Side-chain replacements in a minibinder for a bacterial mRNA interferase

The surface that this minibinder covered on its target, a bacterial mRNA interferase, combined strands, helices and loops, with both nonpolar and charged side chains. All structures and effects described here were computed, and none was confirmed by experiment.

Target sequence: MKRGEIWWVSLDPTQGSEIKKIRPCLVLTNDTLNRLRKTVFVVPLSTAAKSHPPITVEVVCQNKPAVAIVDQVRAVGKHRLKSKIEQSSVKTFTTVTKALSDILEIA

Starting binder, 82 residues: DEELAKLPMSWRGFKFIFIVLVNTLKREGISSKELDKIIKEASKAGDEYKENTENSNDKKKTKKLSKKRFKLFDKLDDFIVQ

Structure prediction before any mutation:
């Protein structure tokens, strides 16, 4: 996996009634970190979520609108990245990293 | 590892890694006295890294602190993957 790729990722269920799901996720960590570490950082994408920047932001996945749930960035074991979907556009990646920066600077 | 220590990383970059790892552990409900000790060590190492990069330009100390931080992050990764 490489920086800016979108993958099908098996996410653990959070507390509550939600069922464990495989979701598209954007890979944030650079290629060196991804090669040398046991975990990779990802941001989940959703077609059902509403955009509320900087918490959730509009992106494109497979030429369709989607929403990156930026505040749900997490570390996952590499074995959870199941299948590559695509390399994200520069615009998609930049939109997400700017949202992350805004969240960190606000906090 | 030596290769990780050569990776250029701002103190904010290290802090981002730390925050994401800690929040991941909290989200998964992983907790122990051992984990708490590692988190405290990683937080202290972050403060030392920030102080060194803002107050001095000692590249040898920066590399040593970078190795220490990645070793602590590797320990946190072990809790996440197993």
């Amino acid at each position: 996996m490489k920086r800016g790729e979108i993958w099908w990722v098996s996410l653990d269920p959070t507390q509550g009634s939600e069922i464990k799901k495989i979701r598209p996720c954007l890979v944030l960590t650079n290629d060196t970190l991804n090669r040398l570490r046991k975990t990779v950082f990802v941001v989940p994408l959703s077609t059902a979520a509403k955009s509320h920047p900087p918490i959730t932001v509009e992106v494109v996945c497979q030429n369709k609108p989607a929403v990156a749930i930026v505040d749900q960035v997490r570390a996952v074991g590499k074995h959870r990245l199941k299948s590559k979907i695509e390399q994200s556009s520069v615009k998609t990646f930049t939109t997400v990293t700017k949202a992350l920066s805004d969240i960190l600077e606000i906090a | 590892d030596e290769e990780l220590a050569k990776l250029p990383m701002s103190w904010r970059g290290f802090k981002f890694i730390f925050i994401v790892l800690v929040n991941t552990l909290k989200r998964e409900g992983i907790s122990s006295k051992e984990l708490d000790k590692i988190i405290k060590e990683a937080s202290k190492a972050g403060d030392e890294y920030k102080e060194n990069t803002e107050n001095s330009n000692d590249k040898k100390k920066t590399k040593k602190l970078s190795k220490k931080r990645f070793k602590l992050f590797d320990k946190l990764d072990d809790f996440i993957v197993q």

At the start, the binder's second helix lay across target Phe41, Val73, Arg74 and Ala75 and reached target Leu100 and Leu104. Its fourth helix presented aspartates to target Arg37, Lys38 and Thr39, while its first helix and the following loop covered target Thr32, Leu33, Arg35 and Leu36. Each mutant was made by replacing binder residues in the best design so far.

1. Effect on affinity of Phe16Met, Leu25Ile, Ser43Ala and Thr62Ser: none expected. In the second helix, methionine kept the phenylalanine's contacts with target Leu100 and Leu104 and exchanged target Phe41 for Ile106, perhaps an even trade of nonpolar surface. The other replacements made no lasting contact, and the starting design was retained.

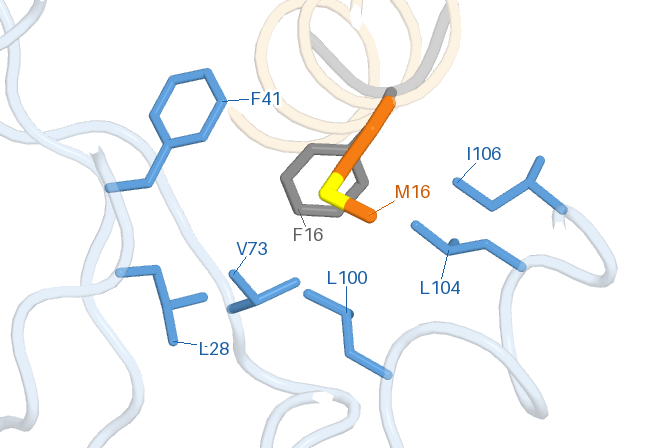
Phe16Met is shown near target Phe41, Leu100, Leu104 and Ile106, with the old side chain gray, the new one orange and target residues blue. Each close-up shows one of several predicted models, with close polar atoms joined by dashes; the text follows the consensus of the predictions, so the two can differ.

2. I'd call Arg12Lys neutral for predicted binding. Neither side chain engaged the target steadily from this second-helix position, and the positive charge was conserved. The replacement was not kept.

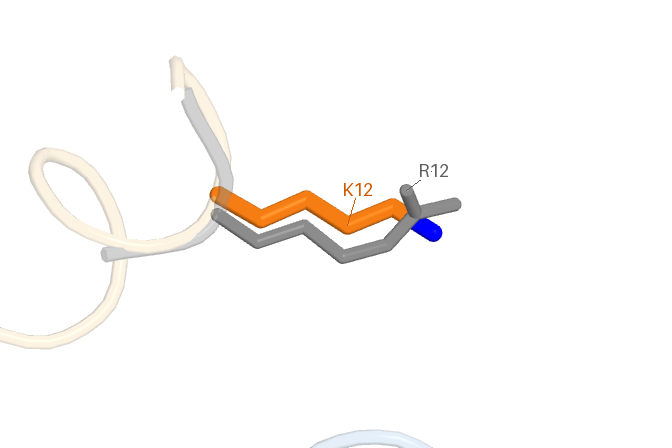
Arg12Lys is shown with no target residue close enough to draw.

3. All told, the mutant with Leu4Val, Val20Tyr, Leu21Asp and Asp74Gln was predicted to bind far more weakly. It could not be placed reliably on the target, so only the old contacts offered clues. Binder Val20 and Leu21 had rested against target Phe41, where a bulky tyrosine or a buried charge would plausibly fit poorly. Binder Leu4 had touched target Leu36, and binder Asp74 had paired with target Lys38.

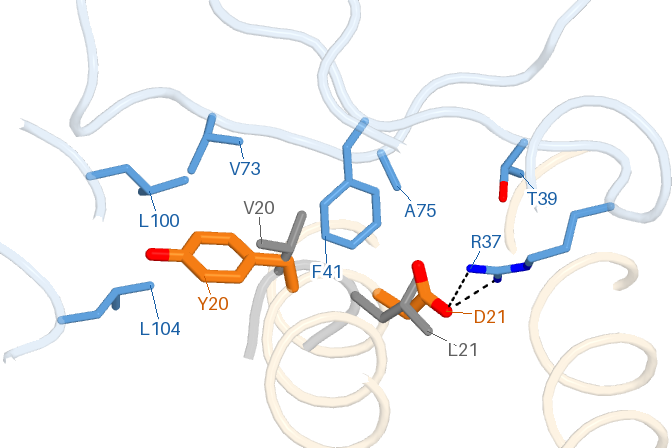
Val20Tyr and Leu21Asp are shown near target Thr39, Phe41 and Val73.

4. Effect on affinity of Arg27Met: none expected. The binder's arginine, in the second helix, had sat near the like charge of target Arg74, whereas methionine lay against that residue without repulsion. Removing an apparently awkward charge brought no net gain, and the arginine stayed.

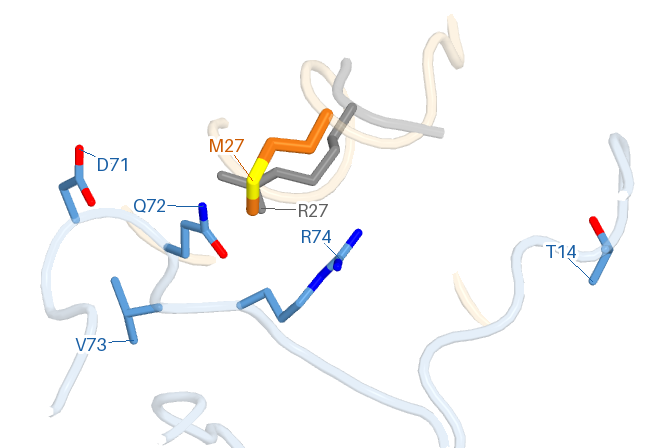
Arg27Met is shown near target Asp71, Gln72 and Arg74.

5. I'd call Ile17Met a predicted winner for binding the target. Isoleucine had touched target Phe41 from the second helix, and methionine held that contact while also reaching target Arg37. Its flexible, unbranched, nonpolar chain probably fitted well between the ring and the arginine's hydrocarbon stem. This mutant became the best design so far.

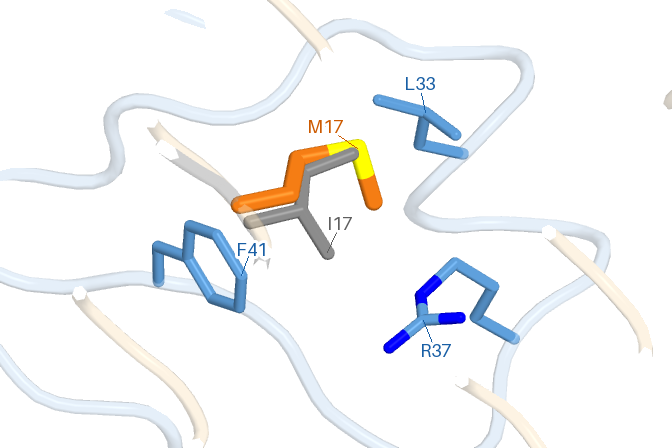
Ile17Met is shown near target Leu33, Arg37 and Phe41.

6. All told, the mutant with Trp11Glu, Leu21Ile and Asp77Thr was predicted to bind more weakly. Binder Asp77, in the fourth helix, had formed a salt bridge with target Arg37 and a hydrogen bond with target Thr39, while threonine merely touched Thr39. That loss seemed the likeliest cause, since binder position 21 still met target Phe41 and position 11 had no regular partner.

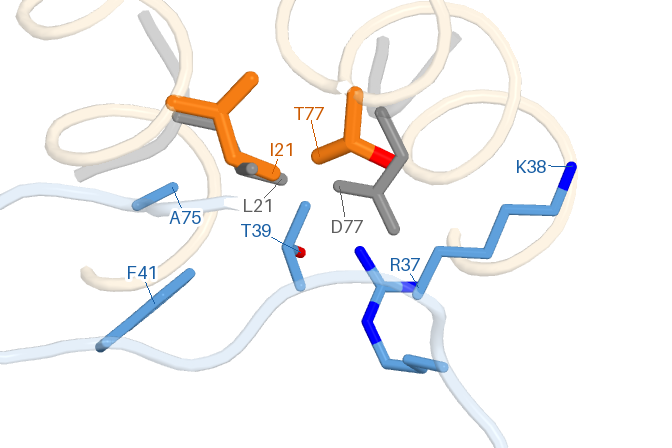
Asp77Thr and Leu21Ile are shown near target Arg37, Lys38, Thr39 and Phe41.

7. Predicted effect on affinity of Met17Phe, Val20Ile, Val22Ile and Ser66Phe: detrimental. Binder Phe17 added target Leu33 to methionine's contacts, Ile20 kept valine's partners, and the other two replacements stayed off the interface. Extra bulk around target Phe41 may have spoiled the fit, although the contacts alone did not explain the decline.

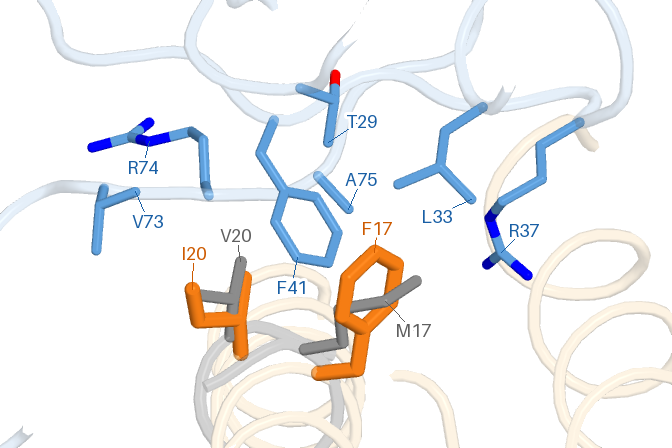
Val20Ile and Met17Phe are shown near target Leu33, Arg37, Phe41 and Val73.

8. I'd call Leu4Val, Phe16Trp and Glu28Val together a predicted loser for binding. Tryptophan kept phenylalanine's partners and added target Leu28, binder Val4 still met target Leu36, and binder position 28 shifted from target Pro13 to Asp12. The larger ring may have been crowded, but its effect was not isolated.

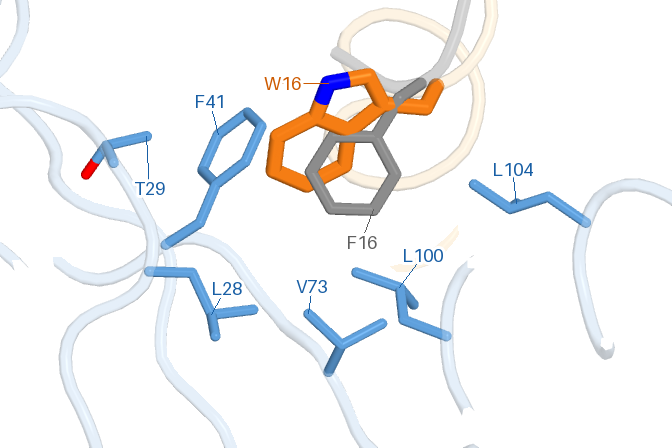
Phe16Trp is shown near target Leu28, Phe41, Leu100 and Leu104.

9. All told, the mutant with Met17Ile, Val20Ile and Glu48Lys was expected to bind far more weakly, and no dependable complex emerged. It undid the helpful methionine and enlarged binder Val20, both beside target Phe41, while reversing a charge outside the interface. A poorer fit around that ring was a reasonable guess.

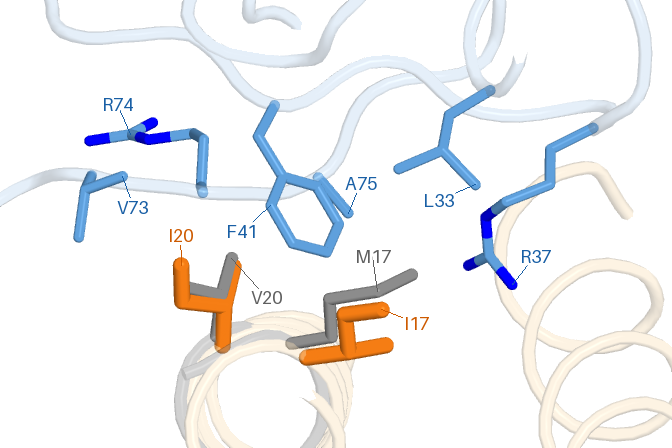
Val20Ile and Met17Ile are shown near target Arg37, Phe41 and Val73.

10. Predicted effect on affinity of Val20Tyr, Glu28Ala and Asp78Glu: severely detrimental. The binder's placement was uncertain, as in the earlier mutant containing Val20Tyr. This suggested that the space valine filled among target Phe41, Val73 and Arg74 was too small for tyrosine. Disturbing the salt bridge from binder Asp78 to target Lys38 could also have contributed.

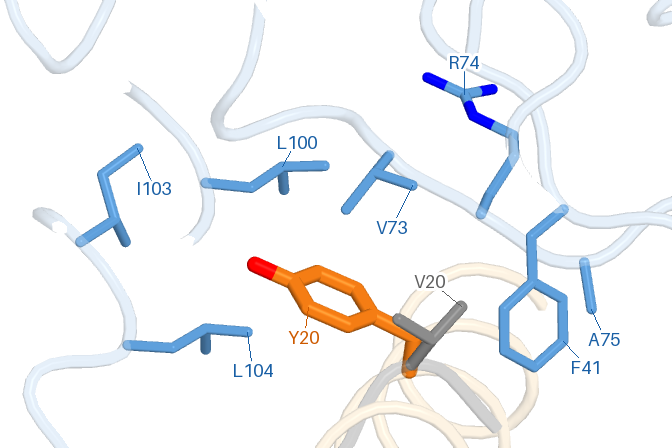
Val20Tyr is shown near target Phe41, Val73, Arg74 and Ala75.

11. I'd call Glu3Arg, Leu7Ile and Arg12Lys jointly neutral for predicted binding. Binder position 3 lost its salt bridge with target Arg35 but still touched target Leu36, and binder Ile7 preserved the contacts with target Thr32 and Leu33. Lysine gave up arginine's hold on the target's C-terminal end. The lost interactions appeared dispensable, and the mutant was not carried forward.

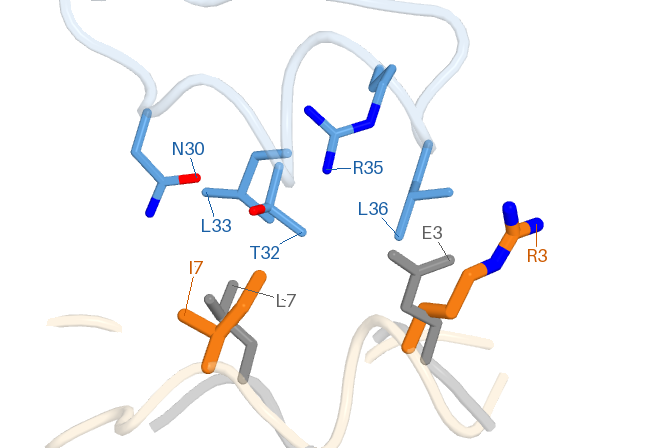
Leu7Ile and Glu3Arg are shown near target Thr32, Leu33, Arg35 and Leu36.

12. All told, the mutant with Phe16Leu, Met17Tyr, Ile19Met and Asp77Ser was predicted to bind far more weakly. Leucine no longer reached target Phe41, tyrosine exchanged target Arg37 for Leu33, and binder position 19 let go of target Leu104. Serine only grazed target Thr39, without aspartate's salt bridge or hydrogen bond. Losses along both helices probably added up.

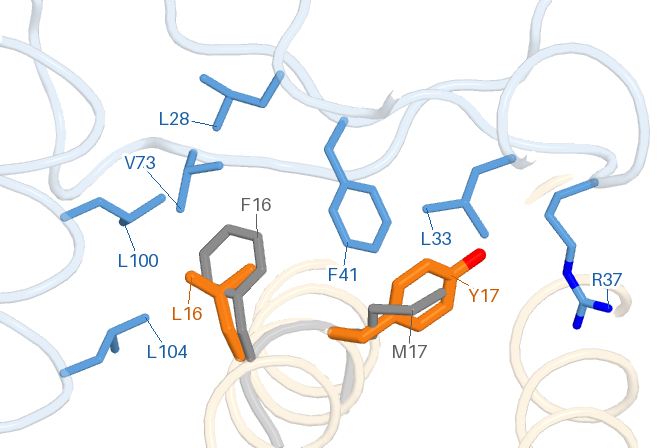
Phe16Leu and Met17Tyr are shown near target Leu33, Phe41, Leu100 and Leu104.

13. Effect on affinity of Arg12Lys, now alongside binder Met17: none expected. Here the arginine had leaned on target Ile106 and hydrogen-bonded to the backbone of target Ala107. Lysine sustained neither interaction, which suggested that these contacts at the chain's end were worth little. The best design so far was unchanged.

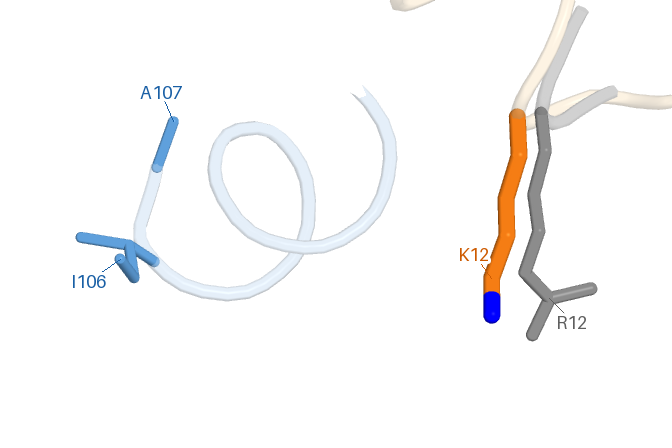
Arg12Lys is shown near target Ile106 and Ala107.

14. I'd call Leu7Phe, Arg12Lys, Lys15Leu and Arg69Leu together a predicted winner for binding. From the loop after the first helix, phenylalanine covered target Thr32 and Leu33 as leucine had, and extended to target Asn30. Binder Lys12 this time hydrogen-bonded to the backbone of target Ile106 and Ala107, binder Leu15 brushed that same Ile106, and binder Leu69 had no steady partner. The broader ring was a plausible contributor, though untested alone. All four replacements were carried forward.

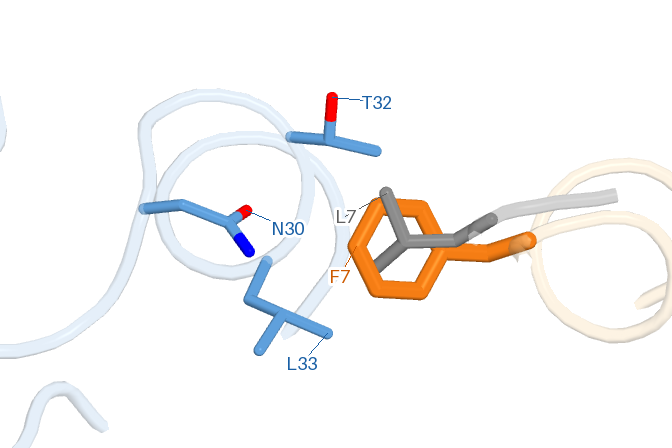
Leu7Phe is shown near target Asn30, Thr32 and Leu33.

15. All told, the mutant with Leu15Trp, Met17Gln, Arg27Tyr and Val81Ile was expected to bind far more weakly. Glutamine hydrogen-bonded to target Arg37 but put a polar group beside target Phe41. Tyrosine turned to target Gln15, abandoning the hydrogen bonds that arginine by now made to the backbone of target Asp71 and Val73. Either change could have been costly, whereas binder Leu15 and Val81 had offered only glancing contacts.

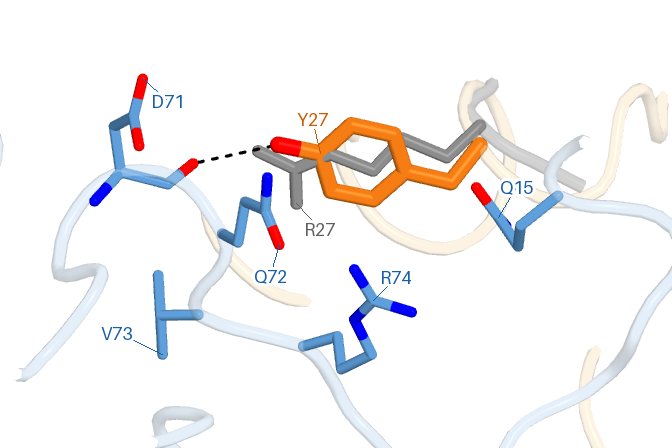
Arg27Tyr is shown near target Gln15, Asp71, Gln72 and Val73.

16. Predicted effect on affinity of Glu28Arg, Gly29Arg, Phe73Trp and Asp77Asn: severely detrimental. Asparagine preserved the hydrogen bond to target Thr39 but lost the salt bridge to target Arg37, which instead met binder Trp73 and Asp74. The new arginines made little or no contact. Removing acids and adding bases near a positively charged surface probably hurt, although no single replacement could be blamed.

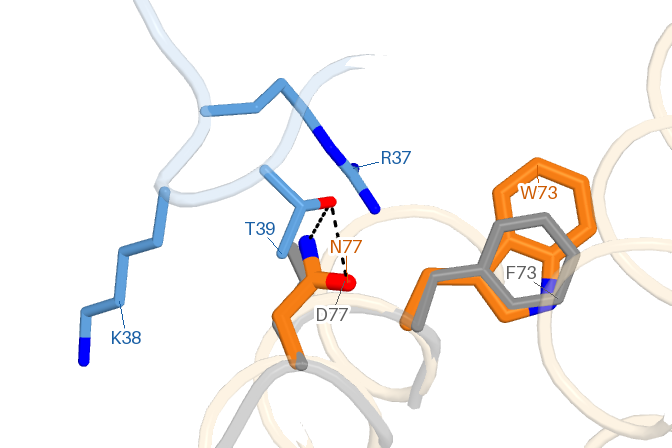
Asp77Asn and Phe73Trp are shown near target Arg37, Lys38 and Thr39.

17. I'd call Asp1Ser, Ser32Gly and Thr62Gln together a winner for predicted binding. They lay at the binder's N terminus, in a loop and in the fourth helix, respectively. None touched the target consistently before or after, so the contacts left the gain unexplained. This mutant became the best design so far.

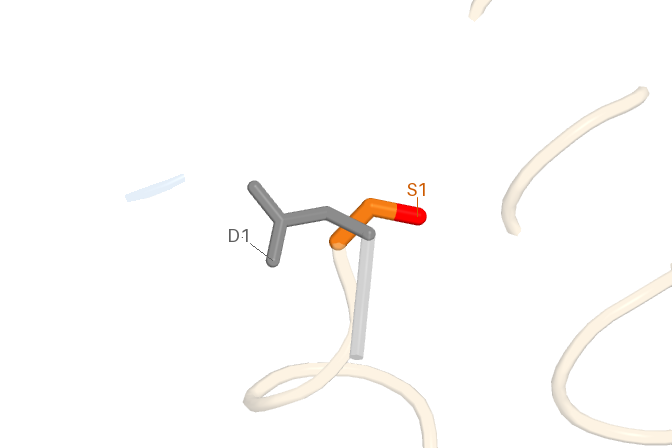
Asp1Ser is shown with no target residue close enough to draw.

18. All told, the mutant with Phe16Met, Ile19Lys and Leu21Lys was predicted to bind far more weakly. Methionine kept target Leu100 but lost target Phe41 and Leu104. Binder Lys19 hydrogen-bonded to the backbone of target Leu104, and binder Lys21 to target Thr39. However, Lys21 also brought a positive charge against target Phe41 and close to target Arg37. Repulsion and poorer nonpolar packing probably outweighed the new bonds.

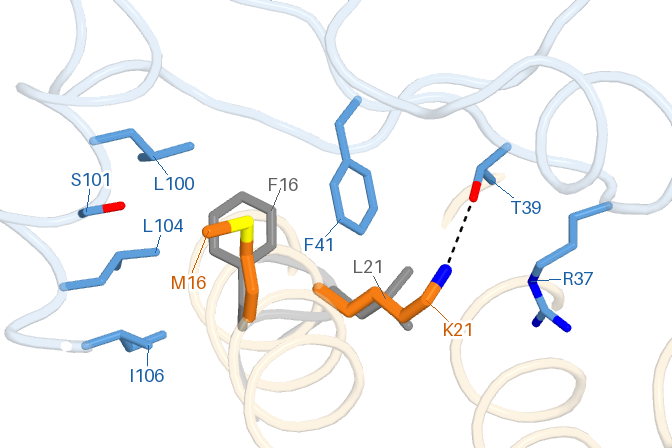
Phe16Met and Leu21Lys are shown near target Arg37, Thr39, Phe41 and Leu100.

The best design overall was mutant 17, carrying Asp1Ser, Leu7Phe, Arg12Lys, Lys15Leu, Ile17Met, Ser32Gly, Thr62Gln and Arg69Leu. Its predicted binding was far better than that of the starting design, and its interface was modelled with confidence.

Final sequence: SEELAKFPMSWKGFLFMFIVLVNTLKREGISGKELDKIIKEASKAGDEYKENTENSNDKKKQKKLSKKLFKLFDKLDDFIVQ

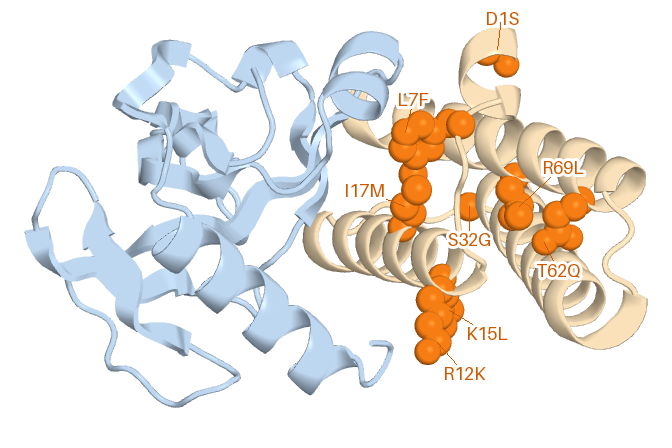
The whole final complex is shown with the target pale blue, the binder pale orange and the side chains that differ from the start as orange spheres.

The predictions favored a closely fitted nonpolar cluster around target Phe41, supplied by binder Phe16, Met17, Val20 and Leu21. Methionine at position 17 was the only replacement to help on its own. Every mutant that enlarged Val20, charged position 21 or replaced Met17 fared worse, though always with other replacements present.

Beside that cluster, the predictions favored acids facing target Arg37 and Lys38, especially binder Asp77, which also hydrogen-bonded to target Thr39. Binder Thr24 and Arg27 supplied hydrogen bonds to the target's backbone, and binder Phe7 gave broad nonpolar cover near target Thr32 and Leu33. Binder positions 3 and 12 appeared more tolerant, and position 27 accepted methionine. The changes to avoid, by these predictions, were added bulk or charge around target Phe41 and loss of the acid at binder position 77.